# Side-chain replacements in a minibinder against a fungal RRM protein

A phenylalanine on the target's β-sheet, with a second phenylalanine and a tyrosine nearby, marked the heart of this binding site. Beside that aromatic patch ran a long loop rich in arginine and proline. The target was an RRM domain-containing protein from Agaricomycetes, and the starting design was a helical minibinder of 67 residues. All structures and binding outcomes here were predicted by computer from a modelled interface, and none was measured.

Target sequence: MSKRLYVGKLPPDARTDDVQRFFEQEAGCKIADCRVMTGFGFIEMETSEDADNAIRLDGREFEGAPIVVQYAKESRPRREPPRDMRSSGRRPGVPVIITNVSRDVSWQDLKDFGREAGGGVTFADIDRDVPNQGILEYYTLEEAERAVRELDGRELRGHTVSLRLQDTVCTFSVFVSCRVT

Starting binder: SNYNYYYRLLDYYYPGWSDDKKDRYARVLERLSEEDREYLLELMAEGYSPEMMAQIFDLQEEILRNQ

Structure prediction before any mutation:
């Protein structure tokens, strides 16, 4: 379980020391790390039990106003931005074919699904010519390979999907079909 | 300006957000202090949920509006 908490609706002048002391005193918890920014902060507890106890302070008054305390909700692994993000133009992505895609899946659903392995998806679309098939494009080959490895065989809206790197014939030019836009 | 860079980062980290959301949050990132901006960028890299990050960005937008 998470040991990290989001704390919101703090007074703009709230200081890290005051927030840390408040949580330690009111919840009897042991804090490993606490960082407060303007209006919010994050607190890392020593144990999940400490986090569970501290969550009870949600809605408690701090410096005259009720605060928000929630478990920090991570939805993907940490990743750094691509090194050439500032200078990069619209480079073609690395294509991954996804099959057994339900009719109910939108391109936005597909894009969201493709990101679950933690990689960046540069493009997603449903194939108009091949039923129940879509394409996902990733920033790098490593991210595409990870997506295939981790997402192949998962369920998407009740259907088990399959992923594979697009079969591109590299002995002649990579064609428009490899860059579905 | 840094607007395009922030928009691209938001799209990279939270691609499911609408264009309106990415536009608004890119503008928030432009207006934040360097310290607050760096921290939000770090949170995005850490992979916090779109819902939590939207809550944070909405709060920052409100704070900036009231300054």
């Amino acid at each position: 379980m998470s040991k990290r908490l989001y704390v919101g609706k703090l007074p703009p002048d709230a200081r890290t020391d005051d927030v840390q002391r408040f949580f330690e005193q009111e919840a009897g918890c042991k804090i490993a790390d606490c960082r407060v920014m303007t209006g919010f902060g994050f607190i890392e507890m020593e144990t999940s039990e400490d986090a569970d106890n501290a969550i009870r302070l949600d809605g408690r008054e701090f410096e005259g106003a009720p605060i928000v305390v929630q478990y920090a909700k991570e939805s993907r692994p940490r990743r750094e931005p691509p090194r050439d993000m500032r200078s990069s133009g619209r480079r073609p992505g690395v294509p991954v074919i996804i099959t057994n895609v339900s009719r109910d899946v939108s391109w936005q659903d597909l894009k969201d699904f493709g990101r679950e392995a933690g990689g960046g998806v540069t493009f997603a679309d449903i194939d108009r010519d091949v039923p129940n098939q879509g394409i996902l494009e990733y920033y790098t080959l490593e991210e595409a390979e990870r997506a295939v490895r981790e997402l192949d065989g998962r369920e998407l809206r009740g259907h088990t999907v399959s992923l594979r790197l697009q079969d591109t014939v590299c002995t002649f030019s990579v064609f428009v079909s490899c860059r579905v836009t | 300006s840094n607007y395009n860079y922030y928009y691209r980062l938001l799209d990279y980290y939270y691609p499911g957000w609408s264009d309106d959301k990415k536009d608004r949050y890119a503008r928030v990132l432009e207006r934040l202090s360097e310290e607050d901006r760096e921290y939000l960028l770090e949170l995005m890299a850490e992979g916090y949920s779109p819902e939590m990050m939207a809550q944070i960005f909405d709060l920052q937008e409100e704070i900036l509006r009231n300054q």

In the starting model, binder helices 3 and 4 covered the target's F42, F40 and Y6. The binder loop between them ran along target K73 to R76, while helix 1 met the stretch from R76 to R86. Each mutant was compared with the baseline, meaning the best design up to that point.

## Mutant 1: A45→E

Binder A45, in helix 3, shared a backbone hydrogen bond with target R79. Glutamate made an equally good predicted binder and was not kept. E45 preserved that bond, formed a salt bridge with target R78 and touched P81. The cost of stripping water from the charges may have offset these gains.

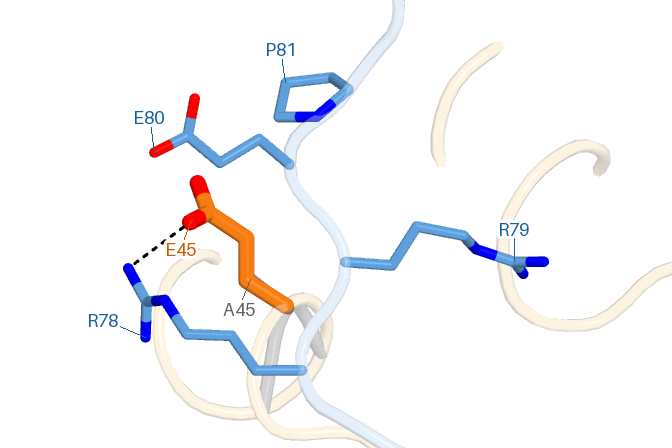
A45→E near target R78, R79 and P81, with the old side chain gray, the new one orange and target residues blue. Here and below, any dashes link polar atoms that lie close in one sampled model; some don't hold up in repeat predictions, and the text doesn't count them.

## Mutant 2: Y5→I, Y13→E and G47→Q

In binder helix 1, Y5 lay against target M85 and R86, and Y13 against R76 and R79. Binder loop residue G47 hydrogen-bonded to the backbone of target S75 and R76. The mutant was a far poorer predicted binder and was dropped.

The binder shifted. Its I5 made no lasting contact, E13 formed a salt bridge with target R76, and Q47 touched target R78 without glycine's backbone bonds. Lost aromatic packing or a disturbed loop could each explain the decline.

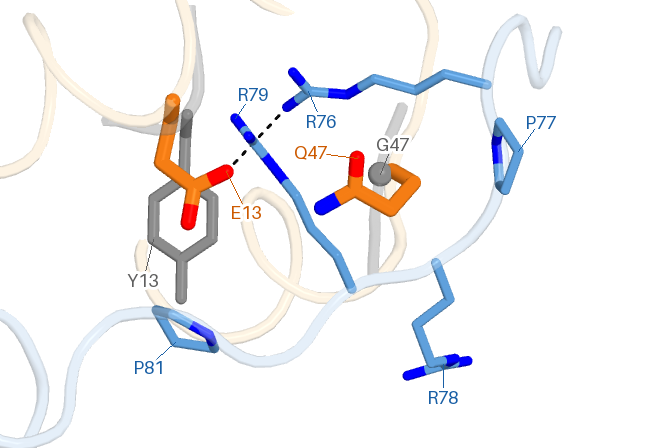
G47→Q and Y13→E beside target R76, R78 and R79.

## Mutant 3: L9→V

Binder L9, in helix 1, rested on target P81 and M85. With valine the design was neither a better nor a poorer predicted binder, so leucine stayed. V9 only grazed M85, which suggested that leucine's extra reach mattered little.

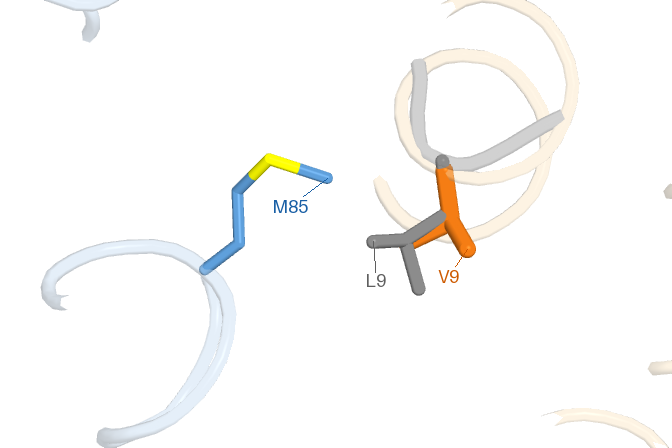
L9→V beside target M85.

## Mutant 4: L9→I, L43→T and L59→H

Binder L9 touched target P81 and M85, L43 in helix 3 covered target F40 and F42, and L59 in helix 4 met target G39. Together the replacements gave a better predicted binder, which became the baseline.

Binder H59 reached target K9 and hydrogen-bonded to the G39 backbone, whereas I9 only brushed M85 and T43 retained just F42. Histidine was the likeliest contributor, since its polar ring suits exposed loop backbone, but it was never tested alone.

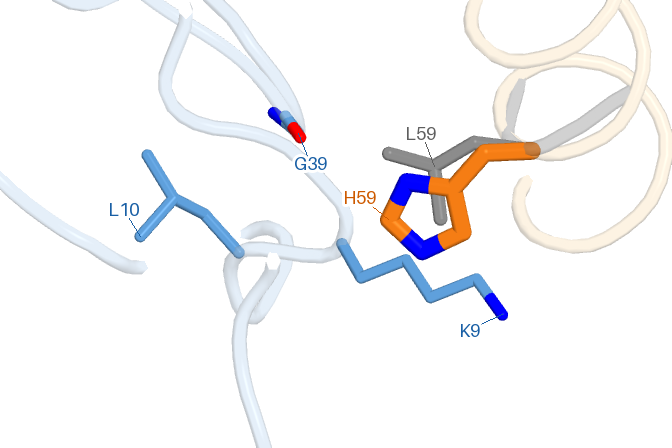
L59→H among target K9, L10 and G39.

## Mutant 5: Y14→H, E35→S and Q60→F

Binder loop residue Y14 lightly touched target R76, and E35 in helix 3 skimmed target M37. Q60, in helix 4, hydrogen-bonded to the backbone of target T38. A much poorer predicted binder resulted, and the baseline stood.

The binder moved, with H14 and S35 making no stable contact and F60 hardly reaching target R35. The bonds to T38 from binder positions 60 and 36 disappeared, so this edge of the interface may have lost its anchoring.

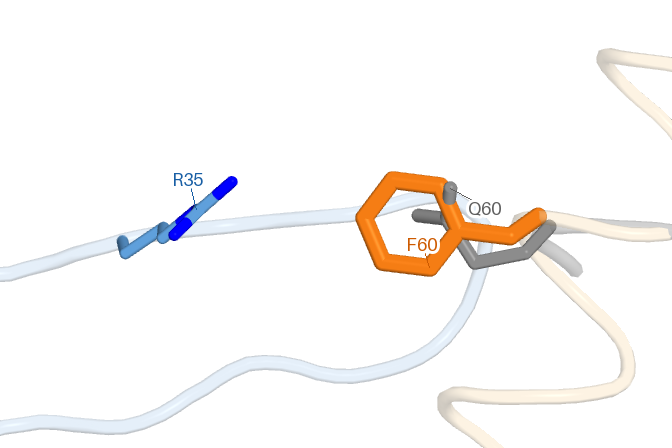
Q60→F near target R35.

## Mutant 6: A45→E

Binder A45, still bonded to the backbone of target R79, was replaced again on the newer baseline. The mutant was a comparable predicted binder and was set aside. E45 once more paired with target R78 and touched P81, showing that an added salt bridge need not improve predicted binding.

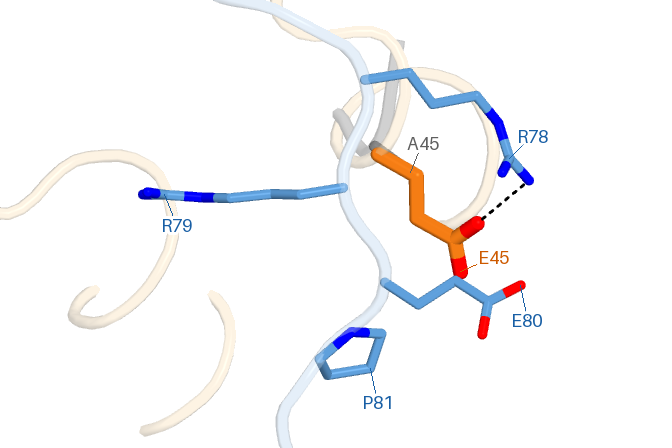
A45→E alongside target R78 to P81.

## Mutant 7: Y48→R, M52→S and H59→Q

Binder loop residue Y48 hydrogen-bonded to target R4 and lay against F42, A72 and E74. M52, in helix 4, covered target Y6 and F42, while H59 met target K9 and G39. This combination was rejected as a far poorer predicted binder.

It could not be placed reliably on the target, so its contacts were unknown. Removing nonpolar cover from the aromatic patch was a plausible cause, as was bringing an arginine near target R4.

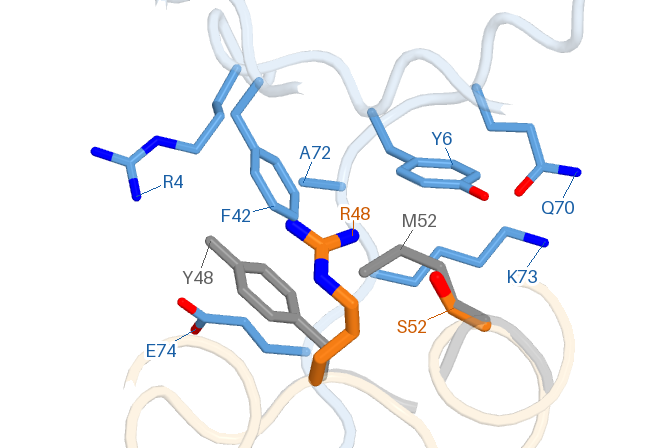
Y48→R and M52→S, overlaid on the baseline pose near target R4, Y6 and F42.

## Mutant 8: E34→D, L41→I and M52→Y

Binder E34 and L41, in helix 3, had no persistent target contacts, while M52 sat on target Y6 and F42. The design came out a much poorer predicted binder and was discarded. No dependable docking arrangement emerged. Suspicion fell on the bulky, rigid tyrosine at the interface, although the other replacements could have destabilized helix 3.

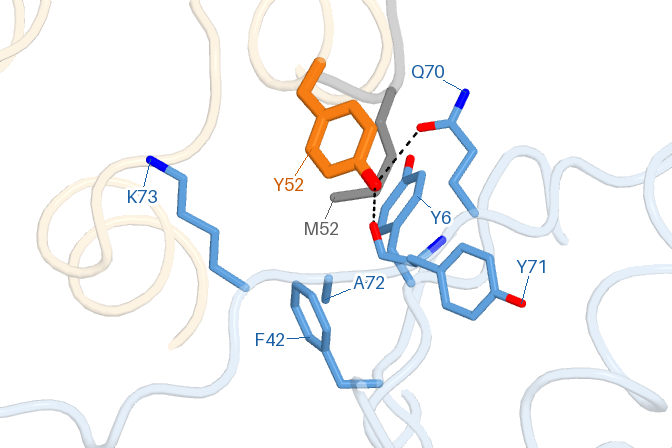
M52→Y with target Y6, F42 and A72.

## Mutant 9: Y39→F

In helix 3, binder Y39 lay across target R35, M37 and F40. Removing its hydroxyl left an equivalent predicted binder, and tyrosine was retained. F39 touched the same residues, so the ring appeared to do the work.

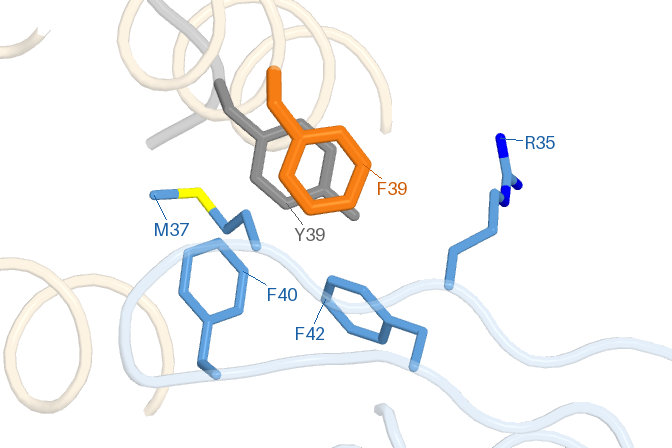
Y39→F with target R35, M37, F40 and F42.

## Mutant 10: S49→D

Binder loop residue S49 made a backbone hydrogen bond with target K73. Aspartate produced a better predicted binder and was carried forward. D49 kept the bond and also packed against K73, which serine had not done in the preceding baseline. That closer fit may have helped; the opposite charges formed no salt bridge in the model.

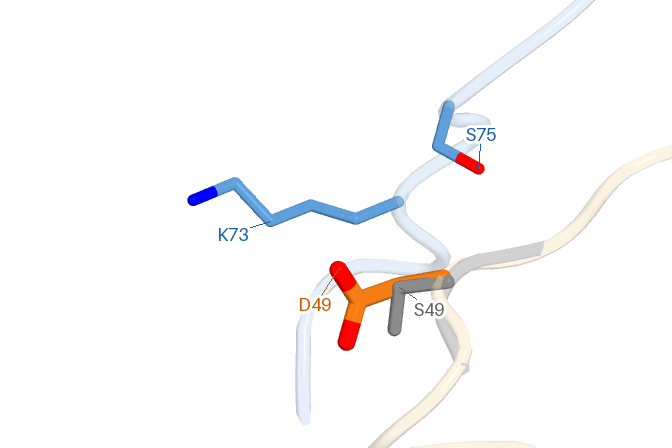
S49→D beside target K73 and S75.

## Mutant 11: Y39→F

With D49 in place, binder Y39 still contacted target R35, M37 and F40. Phenylalanine again gave a predicted binder on a par with the baseline and was not adopted. F39 held those contacts and added target F42, further evidence that the hydroxyl was dispensable.

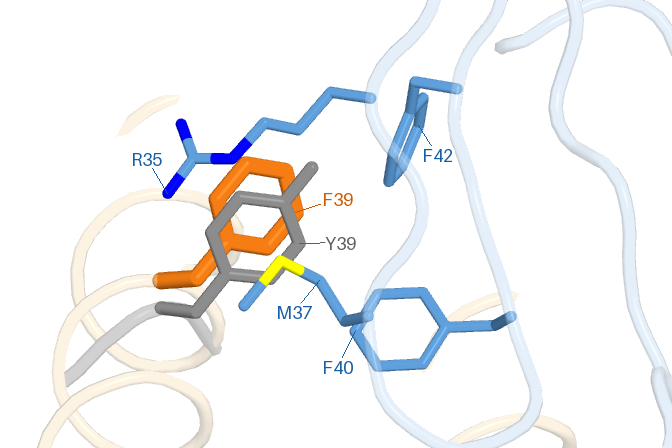
Y39→F facing target R35, M37, F40 and F42.

## Mutant 12: D49→K

This replacement reversed the charge of binder D49, which leaned on target K73 and bonded to its backbone. The mutant was about as good a predicted binder, and aspartate remained. K49 preserved both interactions. Because either charge served, packing and backbone geometry explained the earlier gain better than electrostatic attraction did.

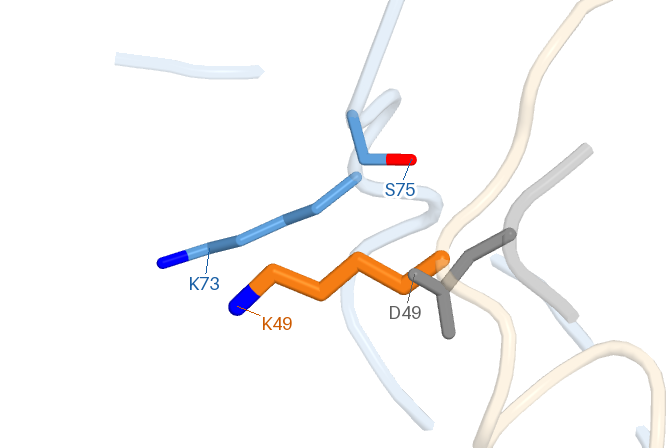
D49→K beside target K73 and S75.

## Mutant 13: E42→D, M52→I and Q55→L

Binder E42, in helix 3, formed a salt bridge with target R78 but sat near the like-charged E80. In helix 4, M52 covered target Y6 and F42, and Q55 touched and hydrogen-bonded to Y6. As a predicted binder the mutant was essentially unchanged, so the baseline held.

Binder D42 kept the salt bridge, I52 contacted target Y6 and A72, and L55 stayed on Y6 without the hydrogen bond. Another aliphatic side chain could apparently stand in for methionine, at least in this company.

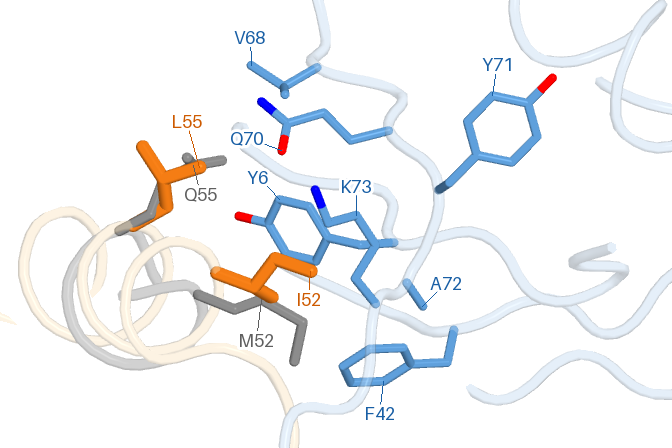
M52→I and Q55→L near target Y6, F42, V68 and A72.

## Mutant 14: M52→E

Here binder M52, the partner of target Y6 and F42, was replaced alone. Glutamate made a far poorer predicted binder and was rejected. E52 lost both rings and only skimmed target Q70 and K73. The two side chains are similar in length, so the likely problem was placing a water-seeking carboxylate on a nonpolar surface.

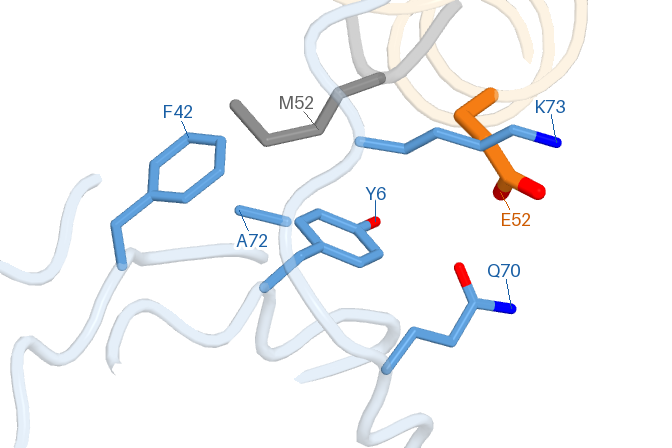
M52→E with target Y6, F42, Q70 and K73.

## Mutant 15: P15→A, E42→R and M52→F

Binder loop residue P15 had no regular target partner, E42 paired with target R78, and M52 lay on target Y6 and F42. The outcome was a much poorer predicted binder, and nothing was kept.

In an altered pose, binder R42 reached target W107, A124 and D125, while binder L40 left target F40. Binder F52 still touched Y6 and F42, so its contacts did not explain the loss. Its bulk, repulsion between binder R42 and target R78, or a looser loop without proline might have displaced the binder.

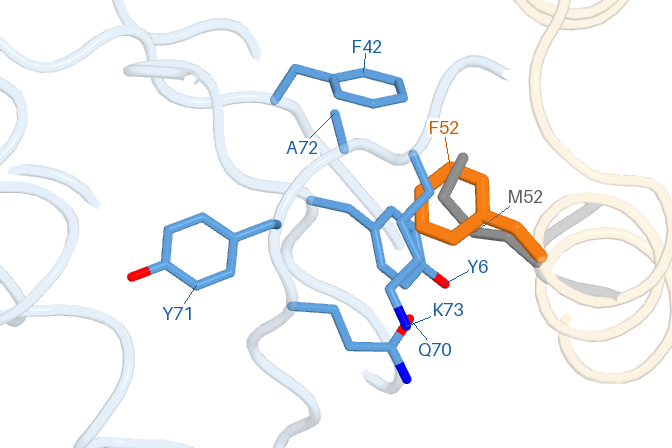
M52→F near target Y6, F42 and A72.

## Mutant 16: Y12→L, Y48→K and M52→A

Binder Y12, in helix 1, nestled among target R79, P81, P82 and M85 and hydrogen-bonded to the E80 backbone. Y48 touched target F42, A72 and E74, and M52 met target Y6 and F42. This mutant proved a far poorer predicted binder and was abandoned.

Its position on the target was too uncertain to interpret. Large packing side chains had been removed from both the loop contact and the sheet contact, probably weakening each, but their effects could not be separated.

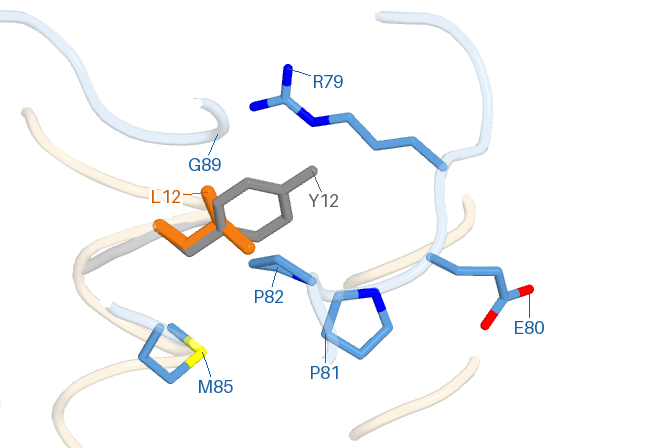
Y12→L, overlaid on the baseline pose near target R79, P81, P82 and M85.

## Mutant 17: E30→D, T43→L and Q60→I

Binder E30, in helix 2, made no sustained target contact. T43 touched target F42, and Q60 bonded to the backbone of target T38. The replacements yielded a better predicted binder, which became the baseline.

The restored L43 covered target F40 as well as F42, I60 exchanged the hydrogen bond for contact with F40, and D30 remained unengaged. Binder E35 also gained a salt bridge with target R35. Fuller nonpolar cover of F40 was a reasonable explanation, though no replacement was isolated.

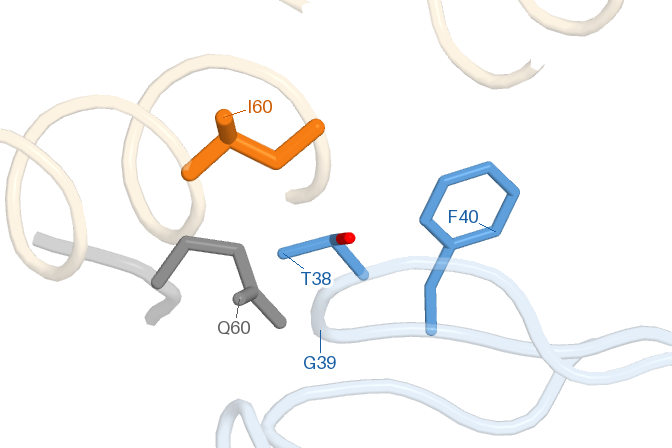
Q60→I beside target T38, G39 and F40.

## The overall best design

Mutant 17 was the best design and a far better predicted binder than the start, with a confidently modelled interface. It carried L9→I, E30→D, S49→D, L59→H and Q60→I, while position 43 had returned to leucine.

Final binder: SNYNYYYRILDYYYPGWSDDKKDRYARVLDRLSEEDREYLLELMAEGYDPEMMAQIFDHIEEILRNQ

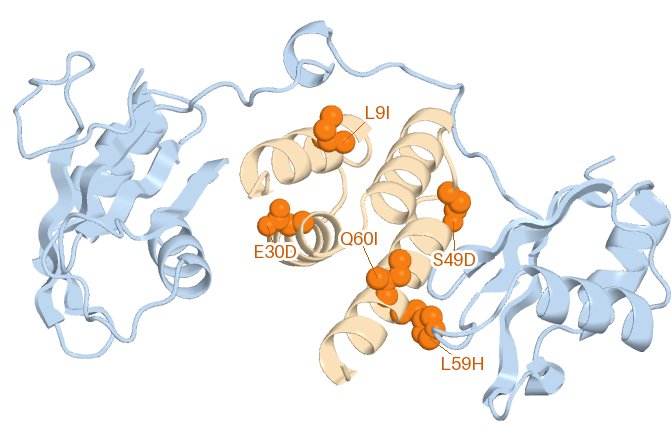
The whole final complex, with the target pale blue, the binder pale orange and side chains that differ from the start as orange spheres.

## What this target wants from a binder

The predictions favored nonpolar cover over target Y6, F40 and F42, supplied by binder Y39, L40, L43, Y48, M52, I56 and I60. The clearest evidence concerned position 52, where methionine served, isoleucine was tolerated in combination, and glutamate alone was very costly. Small or aromatic residues there appeared only in far poorer predicted binders, always alongside other replacements. Position 39 accepted either tyrosine or phenylalanine.

Along the target's long loop, the favored designs kept binder tyrosines 5, 12 and 13 and the backbone bonds around G47, although these residues were only replaced in groups. Binder position 49 did well with a side chain of either charge resting on target K73. At the rim, binder H59 offered a polar ring to exposed target backbone.

The predictions argued against putting charge on the aromatic patch, and against combinations that removed the packing tyrosines or the loop glycine. An extra salt bridge to target R78 brought no predicted benefit, despite the loop's positive charge.